# Designing a nanobody against an L7/L12 domain protein

The target is a ribosomal protein L7/L12 C-terminal domain-containing protein, and the sequence used here may be only one domain of it. The nanobody's site is made mostly of strands and loops, which offer both charged side chains and exposed backbone.

Target sequence: MSESAPSSPCPECGQPQTVTEQGLSLIARCGGCGWMVATTNPHHPIMDRTPYTLRVRAGDLPTASAVARLAVALGIGVKRARDLIAQDLPVAENVLALEAIRLHGVLAGAGLQVGITPPLRWPLERRD

Starting nanobody: EVQLVESGGGLVQAGGSLRLSCVASGITVSRYYVAWYRQPPGNERDWVATIYRTTGDLADSVKGRFTVSRDNAKNTLYLQMNSLEPEDTATYYCWDQTNNIWGQGTLVTVSS

The two are predicted to dock like this:
Amino acid sequence: MSESAPSSPCPECGQPQTVTEQGLSLIARCGGCGWMVATTNPHHPIMDRTPYTLRVRAGDLPTASAVARLAVALGIGVKRARDLIAQDLPVAENVLALEAIRLHGVLAGAGLQVGITPPLRWPLERRD
Amino acid sequence: EVQLVESGGGLVQAGGSLRLSCVASGITVSRYYVAWYRQPPGNERDWVATIYRTTGDLADSVKGRFTVSRDNAKNTLYLQMNSLEPEDTATYYCWDQTNNIWGQGTLVTVSS
Repeated sequence: MSESAPSSPCPECGQPQTVTEQGLSLIARCGGCGWMVATTNPHHPIMDRTPYTLRVRAGDLPTASAVARLAVALGIGVKRARDLIAQDLPVAENVLALEAIRLHGVLAGAGLQVGITPPLRWPLERRD
Repeated sequence: EVQLVESGGGLVQAGGSLRLSCVASGITVSRYYVAWYRQPPGNERDWVATIYRTTGDLADSVKGRFTVSRDNAKNTLYLQMNSLEPEDTATYYCWDQTNNIWGQGTLVTVSS
């Protein structure tokens, strides 16, 4: 990594800055004099243009439960949800990172095992 | 207690082949997404392959040379690596994507 964020001296007082990520912004803040700046976060998933594919499996759930949970989570019919799980078919294709992260949260929150291809370059929130 | 144990690594000449195994316990591997990754020396872990049904998605750098398979009776994933190149030198890992569980890895060294 280049410096992960601006760590240049504070332009007002010369003291080191603390850099934090807040959504789409990197915030550089000087603890010495209170100077701060916000800039575009180059590490934000919106910058990732990779097309992702998502699939689901039942894990420890009974298959009928996984099917029902998928049907509810996606607002689709039970027969379609069953086919998606039984045949390991994509539940979403060619989605960008932000949508893949959102769908992962919805599907994993429903108790499903979620497979994403290629693997996300972005950390997923731990649900434990 | 989910465990993934990789084996089958070793030293091999360029152009050679190896078959890696990933034995899972605590999960039924066909009901979860377990993928192969590798970490070249001094680099980050890179995705290699994931199996879907009976076929797999592979990283572009290994397509045509590697194949992935699963034996459900043995609860084991395999990575068949053919036409190995020195750039394939890495520690190879299994990763349970959903539960964020890694195996301990198996080292593959490809000499030129």

Residues are numbered sequentially along each chain, without an antibody scheme. The site includes target strand residues R55 to R57, Q113 to G115 and T117, the loop from A58 to P62, helical T63, and loop residues D88, P118 and P119.

All structures and binding effects here are computed rather than measured. Each step mutates the template, meaning the best design so far, and is compared with it.

## CDR2 and the target strands

What does R53G, in the binder's CDR2, do to the starting design?

It is computed to be favorable and becomes the template. The arginine rests against target Q87 while its backbone hydrogen-bonds to target D88. Glycine gives up the Q87 contact and keeps the bond. The backbone therefore seems to be the useful part, and glycine's flexibility may help it settle beside D88.

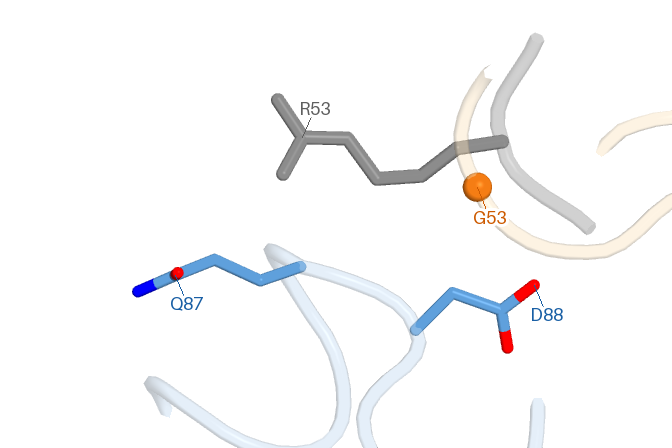
Binder mutation R53G beside target Q87 and D88, with the old side chain gray, the new residue orange and target residues blue. Throughout, dashed lines are the polar contacts of just the one model drawn; some don't hold up in repeat predictions, and the text doesn't count them.

How do Y33F in CDR1 and D57E in CDR2 fare together?

The pair scores above the template, and both are kept. Binder F33 covers the same target patch as the tyrosine, R55 to R57 and Q113 to G115, but loses the hydrogen bonds to target D88 and the V56 backbone. Binder E57 retains the bond to target T117 and adds a salt bridge to target R55. Either mutation could account for the gain.

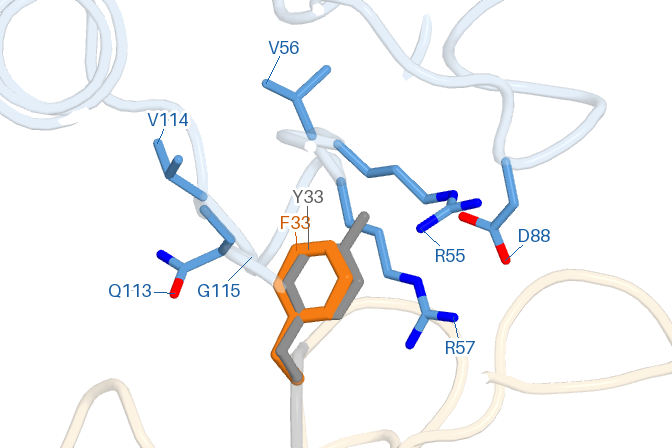
Binder Y33F against target R55 to R57, D88 and Q113 to G115.

## CDR1 along the loop and strands

Can leucine stand in for a CDR1 tyrosine, as in Y32L?

This variant scores far below the template and is dropped. Binder Y32 lies against target G59 and Q113 and hydrogen-bonds to target D60, while its backbone bonds to target R57. With leucine, the nanobody cannot be placed reliably, so there are no new contacts to compare. The flat ring, the polar tip or both probably matter.

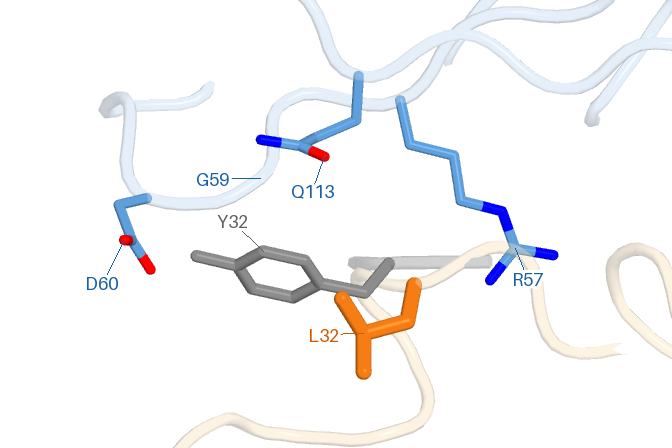
Binder Y32L near target R57, G59, D60 and Q113.

What about Y32H, combined with the reversal E57D?

The combination outperforms the template in silico and replaces it. Histidine, another polar ring, keeps the bonds to target R57 and D60 and the contact with G59, though it no longer leans on Q113. Binder D57 makes the same contacts as the glutamate. Elsewhere, binder R31 gains a hydrogen bond to target T63, and binder R70 a salt bridge to target D88. The credit cannot be divided between the mutations.

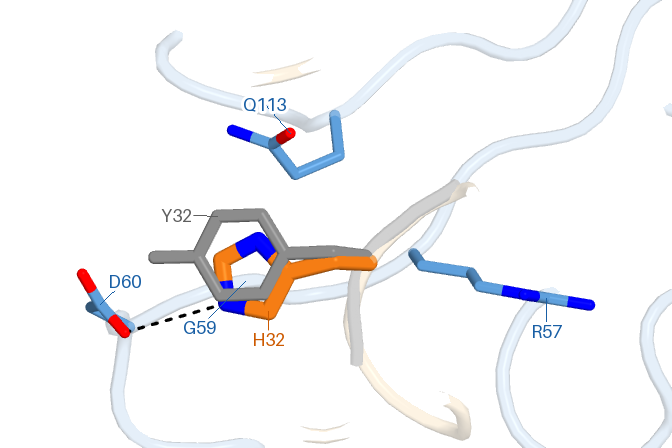
Binder Y32H with target R57, G59, D60 and Q113.

What follows from making S30G and F33L, both in CDR1?

The result is computed to be unfavorable, and the template stays. Binder position 30 only grazes target R57, whether serine or glycine. Leucine at 33 still reaches target R57 and Q113 to G115 but misses R55 and V56, and binder Y52 loses its hydrogen bond to target R55. Reduced coverage is a plausible cause, although the glycine could also loosen the loop.

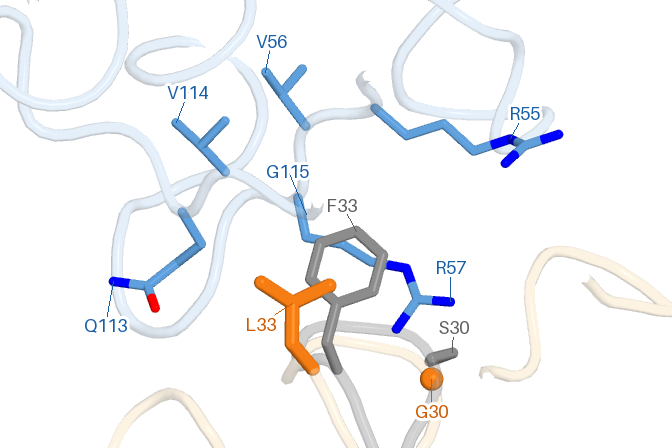
Binder F33L and S30G with target R55 to R57 and Q113 to G115.

What happens when F33Y alone restores the original tyrosine?

It underperforms in silico by a wide margin, so phenylalanine remains. The hydrogen bonds to target D88 and the V56 backbone return, binder H32 bonds to target Q113, and binder Y52 meets target T117. However, target R55 loses its bonds to binder Y52 and D57, and the salt bridge from binder R70 to target D88 disappears. Accommodating the hydroxyl seems to disturb its neighbors: a new hydrogen bond can cost more than it brings.

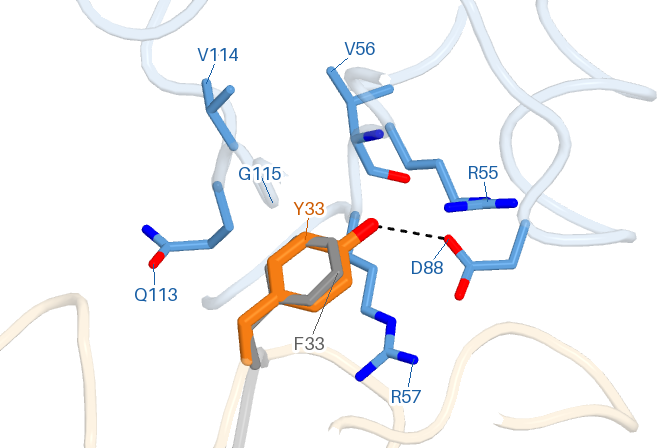
Binder F33Y among target R55 to R57, D88 and Q113 to G115.

## The strand face and the D88 loop

How does the design respond to D57Q in CDR2 with T98Y in CDR3?

It scores far below the template, and neither mutation is kept. Binder Q57 still hydrogen-bonds to target T117 but, being neutral, cannot form the salt bridge to target R55. Binder Y98 touches target Q113 without the threonine's hydrogen bond, while binder H32 gains a bond to that residue. Binder Y52 also exchanges its R55 bond and D88 contact for contact with target T117. The lost charge is a reasonable suspect, but this step does not isolate it.

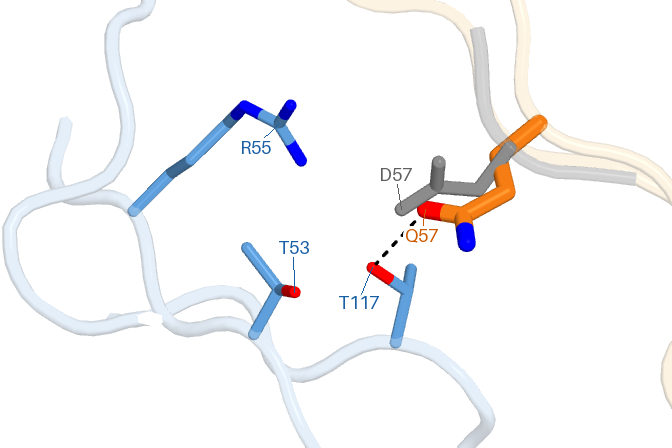
Binder D57Q near target T53, R55 and T117.

What is the effect of a small polar side chain in CDR1, through F33S?

The mutation is computed to be strongly unfavorable and is discarded. Phenylalanine spans target R55 to R57 and Q113 to G115, whereas the serine variant yields no dependable arrangement of the complex. Serine is presumably too small to cover that surface.

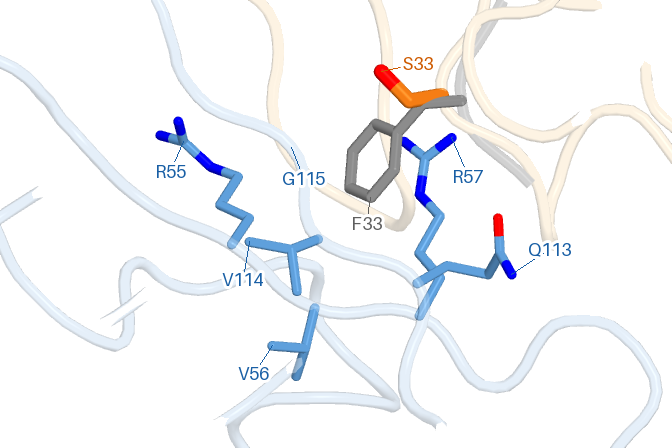
Binder F33S, laid onto the earlier design's pose, with target R55 to R57 and Q113 to G115.

How does G53I, which returns a side chain to this CDR2 position, compare?

It scores far below the template, and glycine stays. Binder G53 bonds through its backbone to target D88, but with isoleucine the nanobody's placement becomes uncertain. Size alone is a poor explanation, since arginine makes the same bond in the starting design. Isoleucine branches right next to the backbone and may crowd or strain the loop.

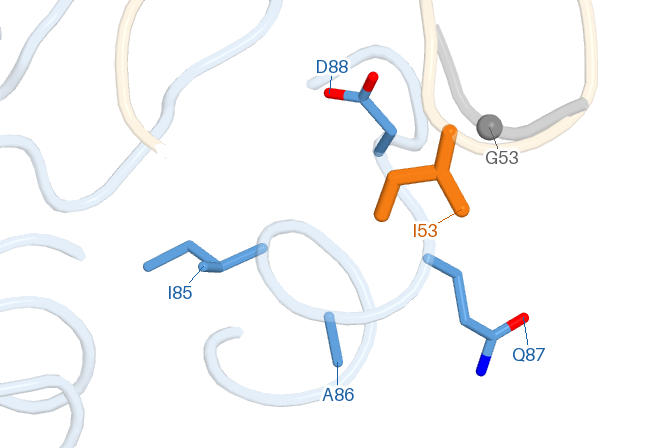
Binder G53I beside target I85, A86, Q87 and D88.

What does Y52K do at the neighboring CDR2 position?

It underperforms heavily in silico and is set aside. Binder Y52 sits against target R55 and D88 and hydrogen-bonds to R55. No trustworthy complex emerges with lysine. Although a positive charge could in principle pair with D88, repulsion from R55 may dominate.

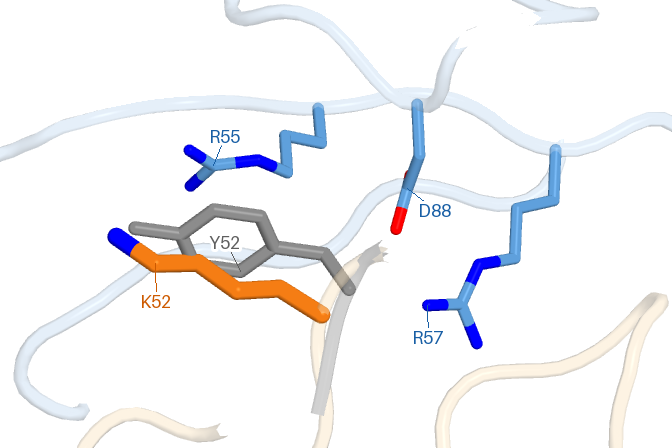
Binder Y52K with target R55, R57 and D88.

And Y52N, at the same position?

Asparagine scores above the template and is carried forward. It still touches target R55, but the tyrosine's hydrogen bond and its contact with target D88 are gone, as is the salt bridge from binder R70 to D88. These losses do not explain the gain. A compact, neutral residue may simply fit more easily.

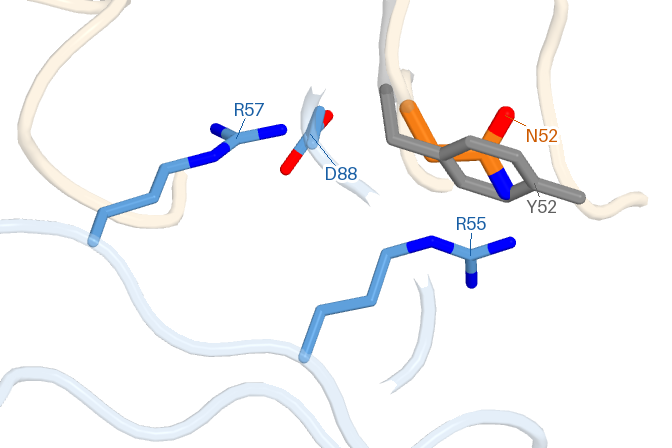
Binder Y52N near target R55, R57 and D88.

Can a long, charged side chain serve in CDR1, as in F33R?

The variant scores far below the template and is not kept. The phenyl ring lies across the target strands, while arginine leaves the complex without a credible pose. It would bring positive charge to a patch that already includes target R55 and R57, so repulsion and the cost of burying a charge are likely contributors.

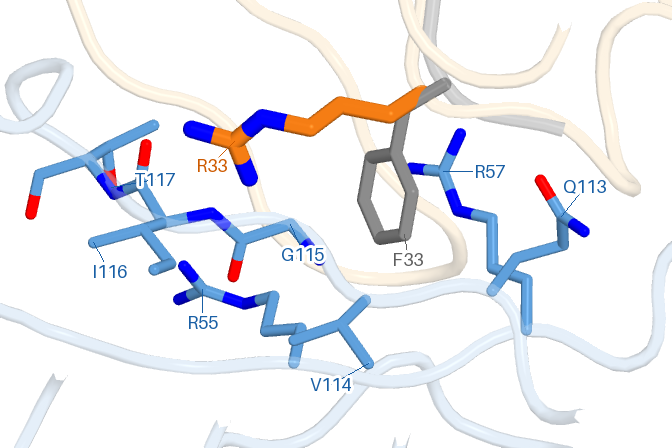
Binder F33R, overlaid on the earlier design's pose, with target R55, R57 and Q113 to T117.

How does I51Y, in CDR2, turn out?

It is computed to be favorable and joins the template. Both isoleucine and tyrosine hydrogen-bond to target R57 through their backbone, and the ring adds no target contact. The contacts thus leave the improvement unexplained, though an effect on the shape of CDR2 is possible.

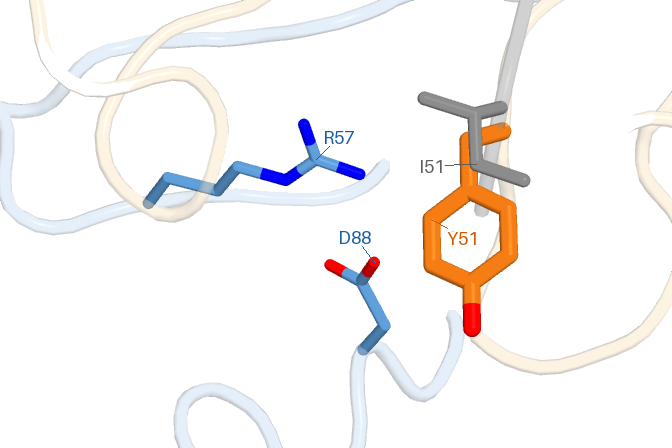
Binder I51Y with target R57 and D88.

What happens when D57N changes this CDR2 residue's charge while keeping nearly the same shape?

The design underperforms sharply in silico, so aspartate is retained. Binder D57 forms a salt bridge with target R55 and both touches and hydrogen-bonds to target T117. Asparagine holds no lasting contact with the target. Binder V29 also loses its backbone bond to target R57, although binder H32 gains a bond to target D60. Since aspartate and glutamate both appear in improved designs and both amides in much poorer ones, negative charge seems to be what counts.

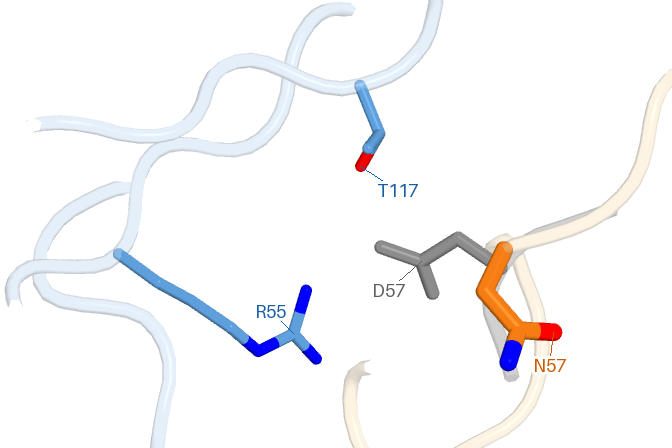
Binder D57N beside target R55 and T117.

## CDR1 and CDR2 across the site

What comes of pairing R31V with F33S in CDR1?

The pair is computed to be strongly unfavorable, and the template stands. Binder R31 hydrogen-bonds to target T63 and the backbone of target G59 and L61, while binder F33 covers the strands. The double mutant cannot be positioned with confidence. F33S alone has that effect in an earlier template, so this step says little about valine at 31.

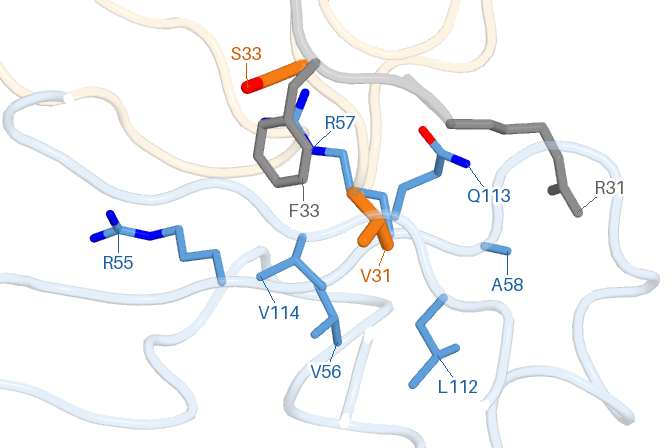
Binder F33S and R31V, laid onto the earlier design's pose, with target R55 to A58 and L112 to V114.

How does adding a negative charge to CDR2 through N52D work out?

It scores below the template, and asparagine stays. Aspartate touches target R55 as asparagine does, without forming a salt bridge. Meanwhile, binder G53 loses its backbone bond to target D88, and binder H32 loses the contact it has with target Q113 in this template. Repulsion from D88 may shift the loop, which shows why a nearby arginine does not guarantee that an acid will help.

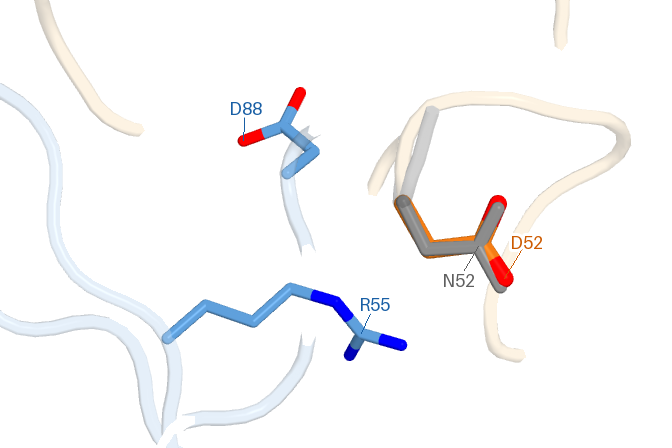
Binder N52D with target R55 and D88.

What do F33M in CDR1 and Y51W in CDR2 do together?

They underperform in silico by a large margin, and neither is adopted. Methionine covers much of the phenylalanine's patch but misses target Q113. Tryptophan keeps the backbone bond to target R57 and adds a hydrogen bond to target D88. Elsewhere, binder V29 and G53 lose their backbone bonds to target R57 and D88 respectively, and binder H32 parts from target Q113. Either the flexible methionine or the larger ring could be unsettling the loops.

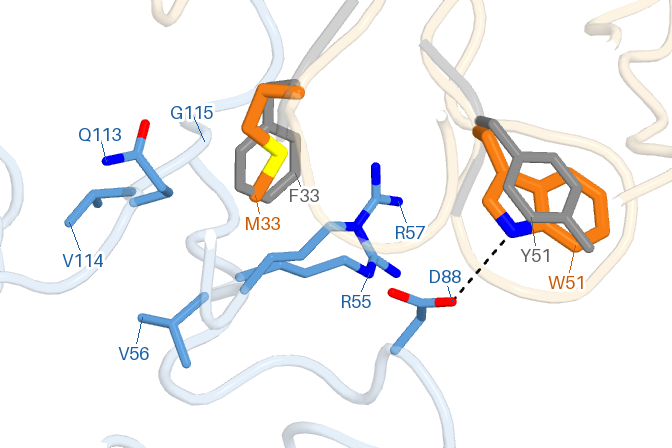
Binder F33M and Y51W with target R55 to R57, D88 and Q113 to G115.

## The whole interface

The best design is the template produced by I51Y. It carries Y32H, Y33F, I51Y, Y52N and R53G, with binder position 57 back at its original aspartate. It scores far above the starting nanobody, and its interface is predicted with confidence.

Final nanobody: EVQLVESGGGLVQAGGSLRLSCVASGITVSRHFVAWYRQPPGNERDWVATYNGTTGDLADSVKGRFTVSRDNAKNTLYLQMNSLEPEDTATYYCWDQTNNIWGQGTLVTVSS

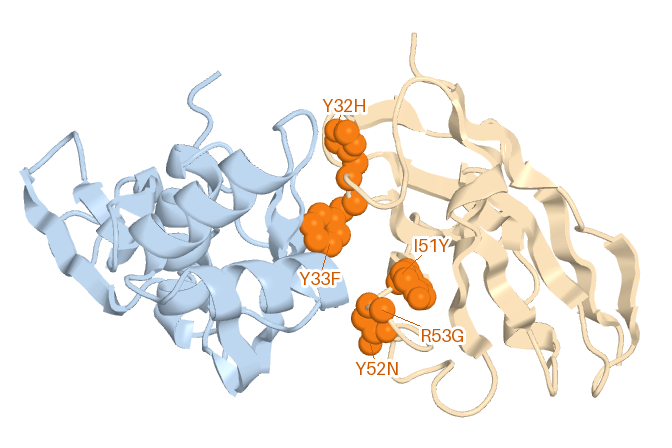
The final complex, with the target pale blue, the binder pale orange and the side chains that differ from the start as orange spheres.

The predictions favor a binder that lays phenylalanine at position 33 across the target strands and holds an acidic residue at 57 beside target R55 and T117. They favor a polar ring at binder position 32, next to target G59, a small neutral amide at 52, and glycine at 53, whose backbone bonds to target D88. Tyrosine is preferred to isoleucine at 51 for unclear reasons. Binder R31 on the target loop, W47 against target T117 to P119, and Q97 and T98 at target V114 and Q113 also contribute contacts, though no step tests them alone.

The predictions argue against adding a hydroxyl to binder F33 or replacing it with a small or positively charged residue. Leucine and methionine there also look poorer, though each is tested only alongside another mutation. Other changes to avoid in the binder are leucine at 32, either charge at 52, isoleucine at 53 and a neutral amide at 57. Overall, predicted binding benefits more from a fit that preserves the salt bridge to target R55 and the surrounding backbone bonds than from extra side-chain hydrogen bonds.